A tryptophan on one helix of a bacterial ABM domain-containing protein was the landmark of this site, a broad aromatic ring with polar and charged neighbors. The binder facing it was a nanobody.

Target: MWRSDDGPILFRNTMRITDGHLEEFRDAVRRAVEFVEAHGPQLMVDVFVDEERMVAHSYQLYRDSDAIREHWQLSDPYIRGVMEHCAVESFEVHGDPDDDIRAGLRPMAEGGVPLTITGRTVGFARFV

Starting nanobody: EVQLVESGGGLVQAGGSLRLSCVASGITGDFTYVAWYRQPPGNERDWVATIISGLTFYADSVKGRFTVSRDNAKNTLYLQMNSLEPEDTATYYCWDLIYSIWGQGTLVTVSS

The two are predicted to dock like this:
């Protein structure tokens, strides 16, 4: 159980799927998730698609800030592949990413994407 | 070891243009999460522009005048600066998010 910001970091990315790109988006997401399951540092990746609203939510759990940087370095072609079919509508960070991660996310907020970073009060994770 | 080297700075008249380069060496992947910052004389370092995985973002003060781009084959980040103003005078720095490192900077002086 974590009682401070020393625990893992959770990203919630809300994406607006480009009109007419639903199947391309799904295919790109599948390829990205398969890649990170096999090779990526995430403790959890889960993606949900609301077809009626053409919106997707991605949840990604990272052990720490280094895991975030590792994912960005390792998975860049797959991230770009997904982003060809959507735009970020909002981005939420739960936990305490380091200053370099915070600086890296700042441009998104200044570009008009709602960004929140919220510290942990308490939490735990249980995996089978 | 990873190093970033900026170049292309110099003296330019107001209204002029200049292109800065930042070359990365020693990296083990694409040069894809990078930014330009600048530090005006006697002031704090300010954010200018960023590329994150092909997406570009600009500070309001440079929007429409500056363009950031990248050549992955050369591991080089560019900053095209047009319609330069004396307020753009600064040392310009390249920053890599993945390796958390700065270049040494290149000085741009815009004369009135």
């Amino acid at each position: 159980m974590w009682r401070s910001d020393d625990g893992p970091i959770l990203f919630r990315n809300t994406m607006r799927i480009t009109d007419g790109h639903l199947e391309e988006f799904r295919d790109a997401v599948r390829r990205a998730v398969e890649f990170v399951e096999a090779h990526g540092p995430q403790l959890m990746v889960d993606v949900f698609v609301d077809e009626e609203r053409m919106v997707a939510h991605s949840y990604q759990l990272y052990r720490d800030s280094d895991a975030i940087r590792e994912h960005w370095q390792l998975s860049d072609p797959y991230i770009r592949g997904v982003m060809e079919h959507c735009a970020v509508e909002s981005f939420e960070v739960h936990g305490d990413p380091d200053d370099d991660i915070r600086a890296g996310l700042r441009p998104m907020a200044e570009g008009g994407v709602p960004l929140t970073i919220t510290g942990r009060t308490v939490g735990f994770a249980r995996f089978v | 070891e990873v190093q970033l080297v900026e170049s292309g700075g110099g003296l330019v008249q107001a209204g002029g243009s200049l292109r800065l380069s930042c070359v990365a060496s020693g990296i083990t992947g694409d040069f894809t999460y990078v930014a330009w910052y600048r530090q005006p004389p006697g002031n704090e370092r300010d954010w200018v522009a960023t590329i994150i995985s092909g997406l570009t973002f600009y500070a309001d003060s440079v929007k429409g005048r500056f363009t950031v781009s990248r050549d992955n084959a050369k591991n080089t980040l560019y900053l095209q600066m047009n319609s330069l103003e004396p307020e753009d005078t600064a040392t310009y720095y390249c920053w890599d998010l993945i390796y958390s490192i700065w270049g040494q900077g290149t000085l741009v002086t815009v004369s009135s």

Numbering runs sequentially along each chain, without an antibody scheme. All structures and binding effects described here were computed rather than measured.

The target's tryptophan was W72, with Q73 and D76 close by, and a second helical stretch ran from its D100 toward G111. The nanobody met this surface with all three CDR loops and framework residue W47. Each trial made changes to the best design so far, called the parent.

## Trial 1: S53→R + W95→Y

In the binder's CDR2, S53 hydrogen-bonded to the target's D76, while W95 in CDR3 rested against the target's D100. Modelling placed the pair of changes far below the parent. No reliable binding arrangement emerged. Arginine might suit an aspartate in charge, but it is much longer than serine and could have met repulsion from the target's R80. Losing the broad tryptophan ring may also have mattered.

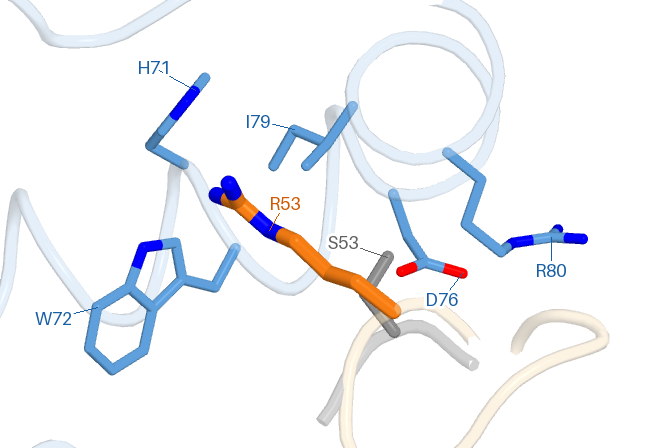
S53→R laid onto the parent's pose near target H71, W72, D76, I79 and R80, with the old side chain gray, the new one orange and target residues blue. Each close-up shows one of several predicted models, with close polar atoms joined by dashes; the text goes by what most predictions agree on, which may be fewer bonds.

## Trial 2: T28→D + Y33→T

Both changes were in CDR1, where T28 grazed the target's Q73 and Y33 lay against its W72. The model suggested that affinity stayed about where it was. D28 made a backbone hydrogen bond with Q73, and T33 still reached W72. The binder's I52 and S53 also gained contacts with that tryptophan, perhaps compensating for the lost ring. The parent stayed.

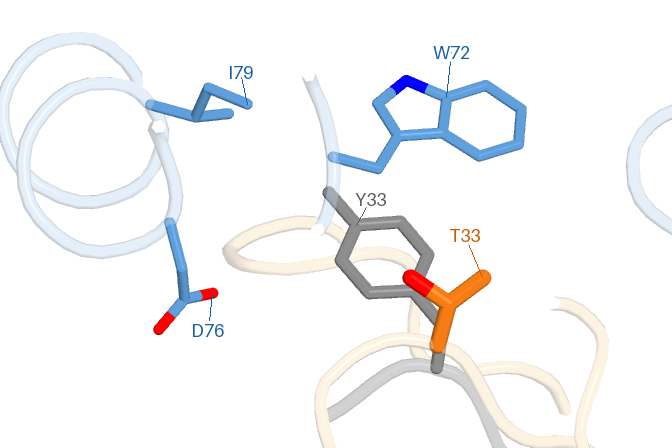
Y33→T beside target W72, D76 and I79.

## Trial 3: Y33→F + I98→M

The binder's Y33 touched the target's W72, and I98 in CDR3 leaned on its Q73. This variant was predicted to underperform the parent, and it could not be placed with confidence. Phenylalanine removes only a hydroxyl, while methionine replaces a branched side chain with a more flexible one. This trial alone could not say which mattered.

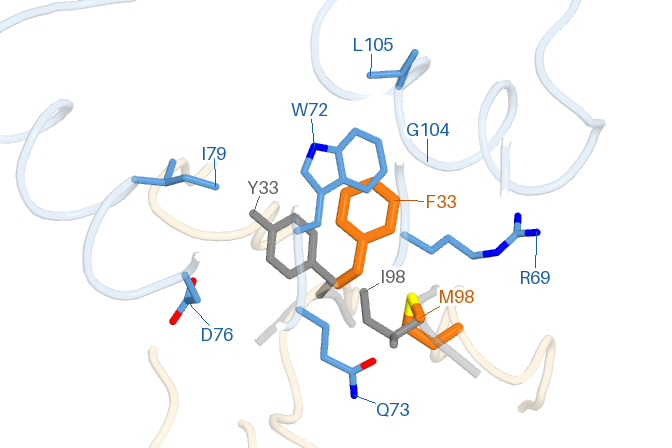
Y33→F + I98→M among target R69, W72, Q73, D76, I79, G104 and L105.

## Trial 4: Y33→F + I52→L

Here the change at Y33, against the target's W72, was paired with one at I52 in CDR2, which only skimmed its G104. The variant was a keeper, predicted to bind better, and became the parent.

F33 held on to W72, and L52 reached the target's M108. The binder's S53, L55 and F57 gained contacts with I79, M83 and V113, respectively. Leucine branches farther from the backbone than isoleucine, which may have helped CDR2 settle onto these hydrophobic residues. Since F33 appeared in both this trial and the last, its companion change evidently mattered.

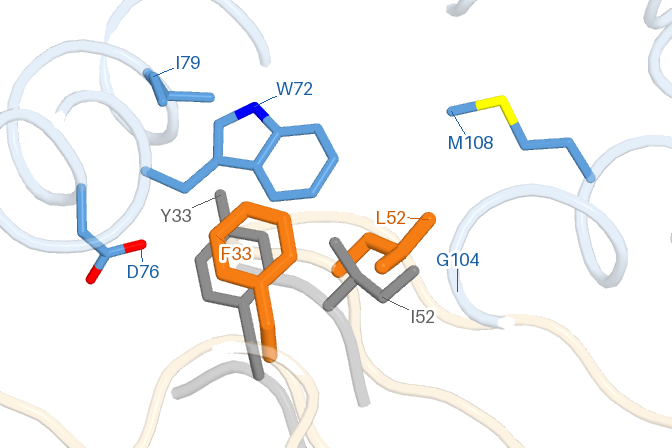
Y33→F + I52→L near target W72, D76, I79, G104 and M108.

## Trial 5: T28→I + L52→P

In the new parent, T28 made a backbone hydrogen bond with the target's Q73, and L52 touched its M108. The changes gave what was likely a far poorer binder, with no dependable pose. Proline shortens the side chain's reach and constrains the backbone, so it may have distorted CDR2, though the isoleucine could not be ruled out.

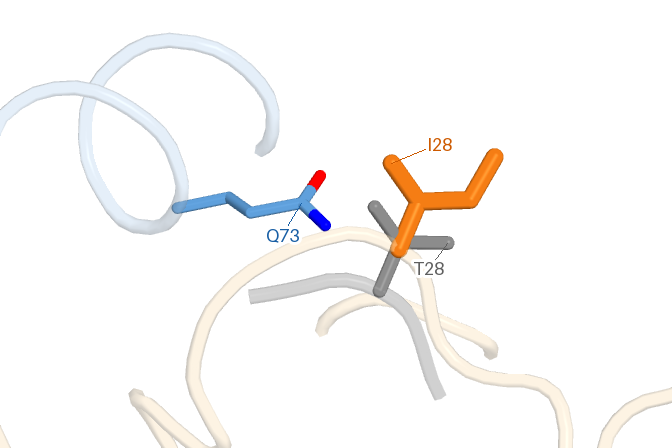
T28→I next to target Q73.

## Trial 6: T32→P + S53→R

The binder's T32 sat against the target's D76, while S53 hydrogen-bonded to that aspartate and touched I79. Relative to the parent, these changes greatly weakened the predicted association. The placement was again uncertain. Both variants carrying R53 had now fared badly, hinting at limited room there, but neither isolated it, and proline could have reshaped CDR1.

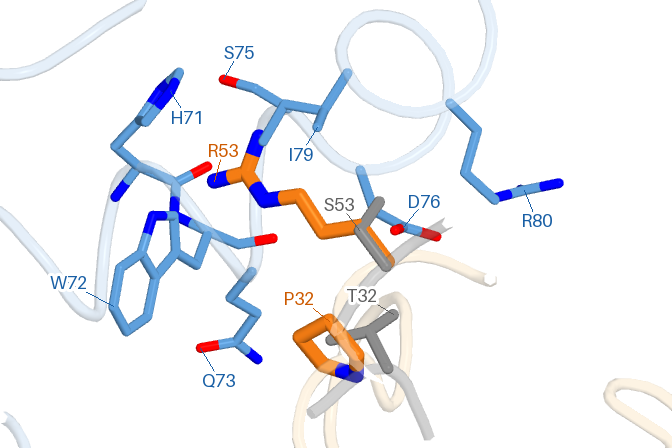
T32→P + S53→R laid onto the parent's pose, with target H71, W72, Q73, S75, D76, I79 and R80.

## Trial 7: F33→G + L52→H

The binder's F33 and L52 made hydrophobic contacts with the target's W72 and M108, respectively. The prediction put this variant well below the parent, and no convincing complex formed. Glycine has no side chain and histidine is fairly polar, so together they probably removed too much nonpolar surface.

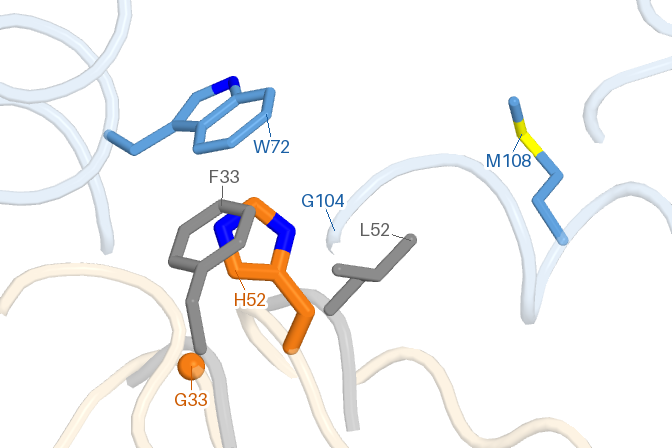
F33→G + L52→H near target W72, G104 and M108.

## Trial 8: G54→N + Y58→A

These CDR2 positions were peripheral, with G54 brushing the target's R80 and Y58 its E110 and G111. Modelled affinity was essentially unchanged, so the parent was retained. N54 settled against R80, A58 had no lasting contact, and the binder lost its hold on the target's I79, M83 and V113. The contacts did not clearly explain the tie.

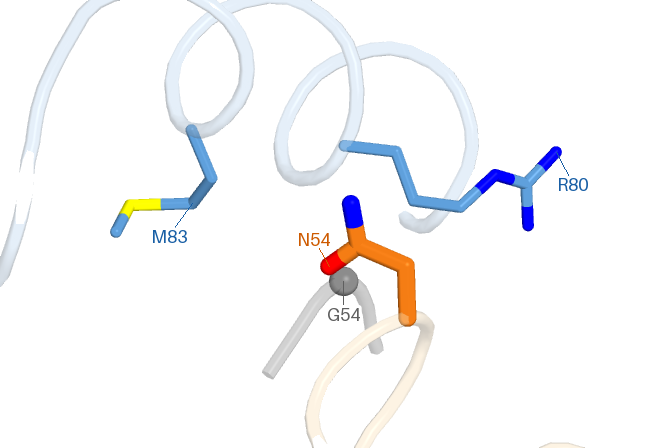
G54→N beside target R80 and M83.

## Trial 9: F33→L + S100→N

The binder's F33 lay against the target's W72, and its S100 in CDR3 hydrogen-bonded to the target's D100. The variant fell short of the parent in predicted binding and lacked a trustworthy pose. The missing ring was not an obvious explanation, because a variant with threonine at 33 had held level earlier. Leucine's shape or asparagine's extra length might have been responsible.

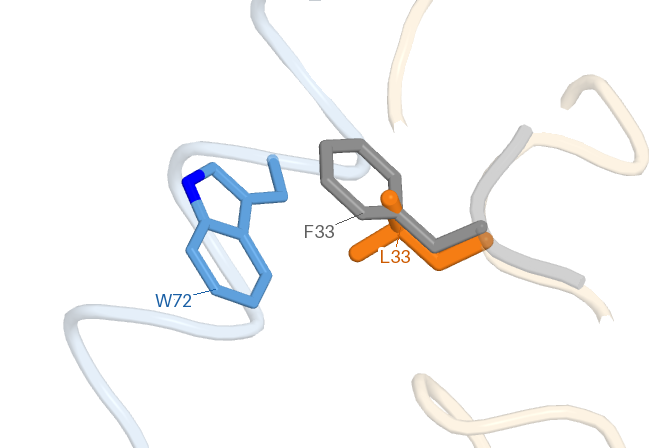
F33→L against target W72.

## Trial 10: Y58→K + L97→V

The binder's Y58 only grazed the target's E110 and G111, whereas L97 in CDR3 touched its W72, D100, I101 and G104. This one was a keeper, with better predicted binding, and both changes were carried forward.

K58 remained marginal, and V97 contacted only G104. Meanwhile, the binder's T32 hydrogen-bonded to the backbone of W72, F33 reached G104 and L52 met W72, although T50 lost the target's P107. The smaller valine may have let neighboring loops close in, an inference because it was not tested alone.

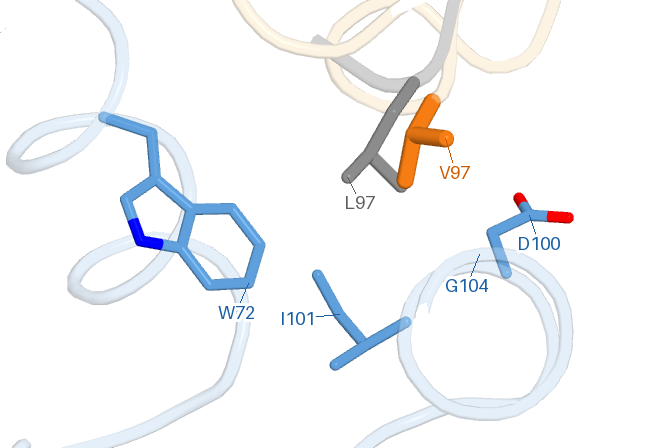
L97→V among target W72, D100, I101 and G104.

## Trial 11: S53→N

The binder's S53 hydrogen-bonded to the target's D76 and touched I79. With this single change it was likely a better binder than the parent, which it replaced.

N53 kept both interactions and added a hydrogen bond to the backbone of the target's W72, while the binder's I98 slipped off Q73. Asparagine's amide can engage more than one partner, and it apparently bridged these two without the bulk of arginine.

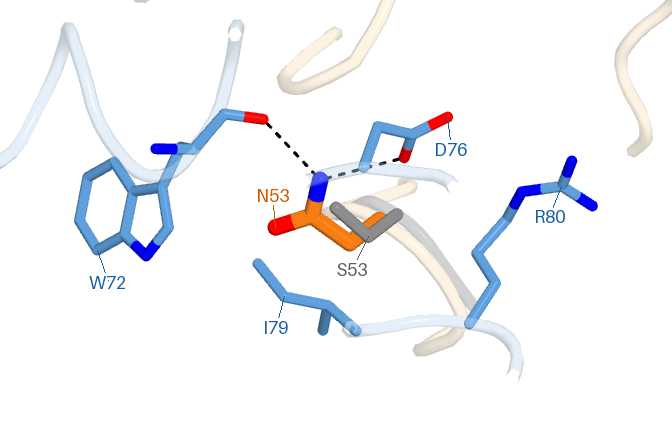
S53→N with target W72, D76, I79 and R80.

## Trial 12: F57→H + W95→A

The binder's F57 covered the target's M108 and V113, and W95 spread across its D100, A103 and G104. The two changes sharply weakened the computed association and left the binding geometry unresolved. Alanine could hardly cover the stretch of helix that tryptophan had, and histidine brought polarity to a hydrophobic patch. Either could have been costly.

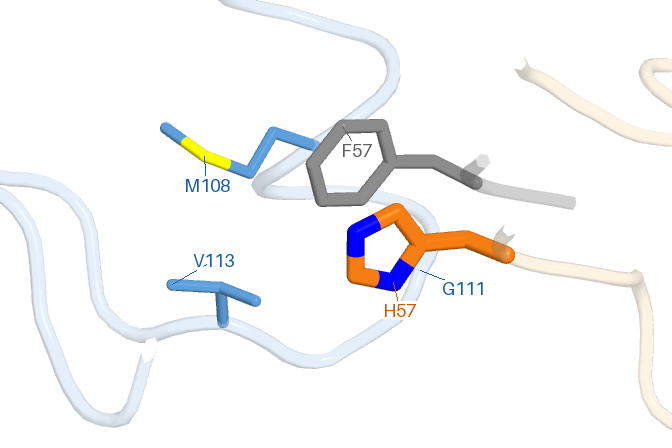
F57→H near target M108, G111 and V113.

## Trial 13: V97→L + S100→N

In CDR3, V97 touched the target's G104, and S100 hydrogen-bonded to its D100. Modelling ranked the variant below the parent.

L97 reached the target's R69, W72 and I101, and N100 kept the hydrogen bond while pressing against the aspartate. The binder's L55, however, lost the target's V88. Larger residues in CDR3 may have shifted the fit elsewhere. This agreed with a preference for valine at 97, although N100 had also appeared in the weaker variant of trial 9.

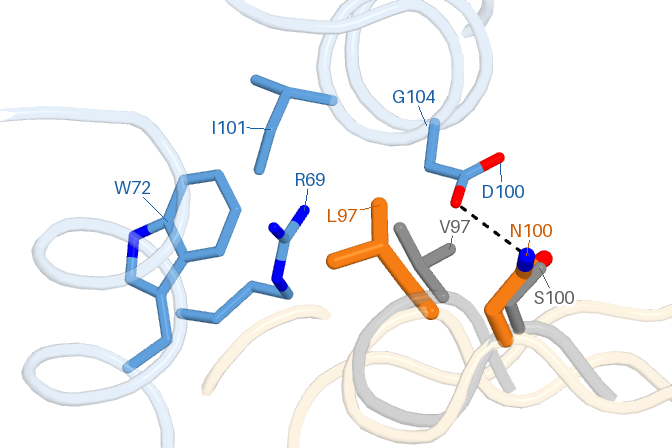
V97→L + S100→N among target R69, W72, D100, I101 and G104.

## Trial 14: F57→L + K58→Y

The binder's F57 lay on the target's M108 and V113, and K58 skimmed its E110 and G111. The model suggested higher affinity than before, and this became the parent.

L57 touched M108 and G111, while the restored Y58 stayed peripheral. The binder's T32 gained contacts with W72 and Q73, and L52 reached the target's F91, though L55 lost M83 and W95 lost D100. Leucine may have allowed a snugger fit while preserving hydrophobic character, but the two changes were not separated.

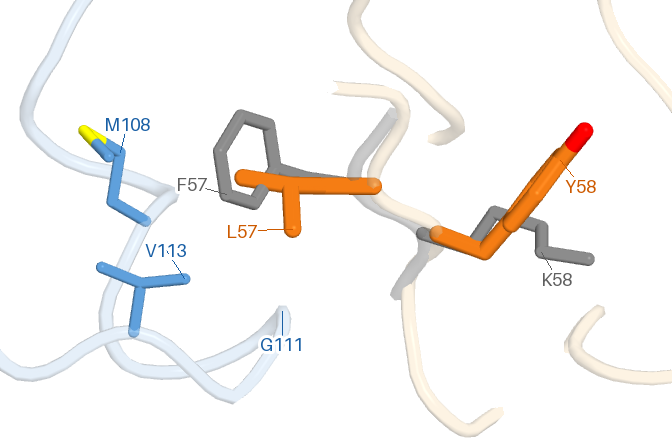
F57→L + K58→Y beside target M108, G111 and V113.

## Trial 15: N53→L + W95→Y

The binder's N53 hydrogen-bonded to the target's D76 and the W72 backbone, and also touched I79. Its W95 covered the target's A103 and G104. This variant was predicted to bind much less well than the parent.

L53 contacted W72, I79 and F91, but both hydrogen bonds were gone, and Y95 only grazed D100. The binder's T32 and F33 also lost contacts. Added hydrophobic contact apparently could not make up for the missing polar bonds and the smaller ring.

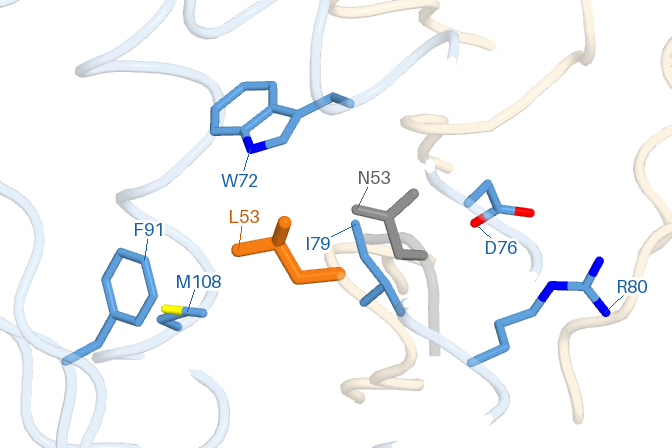
N53→L near target W72, D76, I79, R80, F91 and M108.

## Trial 16: Y99→S

In CDR3, Y99 hydrogen-bonded to the target's Q73. The change brought no predicted gain or loss, and the parent stayed. S99 made no consistent contact, and the binder's I98 also left Q73. Its T32 traded packing on W72 for a bond to that residue's backbone, and W95 regained the target's D100. The tyrosine's hydrogen bond seemed dispensable, perhaps because these adjustments offset it.

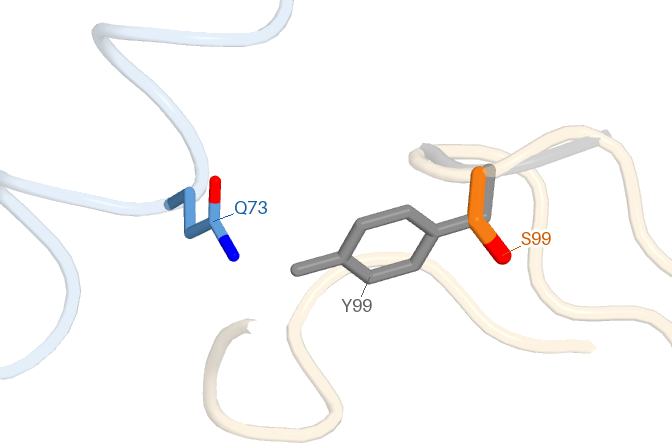
Y99→S next to target Q73.

## The resulting design

The best design came from trial 14 and carried Y33→F + I52→L + S53→N + F57→L + L97→V. It was predicted to bind far better than the starting nanobody, with a confidently modelled interface.

Final nanobody: EVQLVESGGGLVQAGGSLRLSCVASGITGDFTFVAWYRQPPGNERDWVATILNGLTLYADSVKGRFTVSRDNAKNTLYLQMNSLEPEDTATYYCWDVIYSIWGQGTLVTVSS

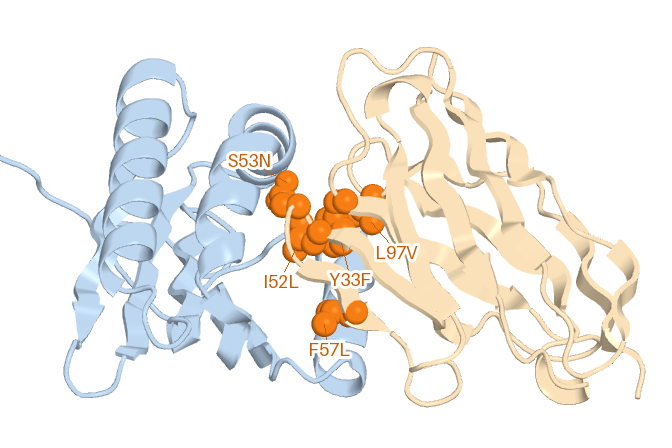
The whole final complex, with the target pale blue, the binder pale orange and side chains that differ from the start as orange spheres.

## What this target wants

The predictions favored surrounding the target's W72, here with the binder's T32, F33, L52, N53 and I98. The clearest preference, isolated by a single change, was asparagine at binder position 53, bonding to both the target's D76 and the W72 backbone.

Elsewhere they favored well-fitted hydrophobic side chains. The binder's L52, L55 and L57 met the target's F91, V88 and M108, respectively, and framework W47 covered its P107, E110 and G111. Over the target's G104, the preferred pairing was a broad tryptophan at 95 and a compact valine at 97, with the binder's S100 bonding to the target's D100 nearby. Binder positions 58 and 99 appeared more forgiving.

The predictions disfavored variants with arginine or leucine at binder position 53, a smaller residue at 95, proline at 32 or 52, histidine at 52 or 57, or asparagine at 100. All came from paired changes, so they remain cautions rather than individually established rules.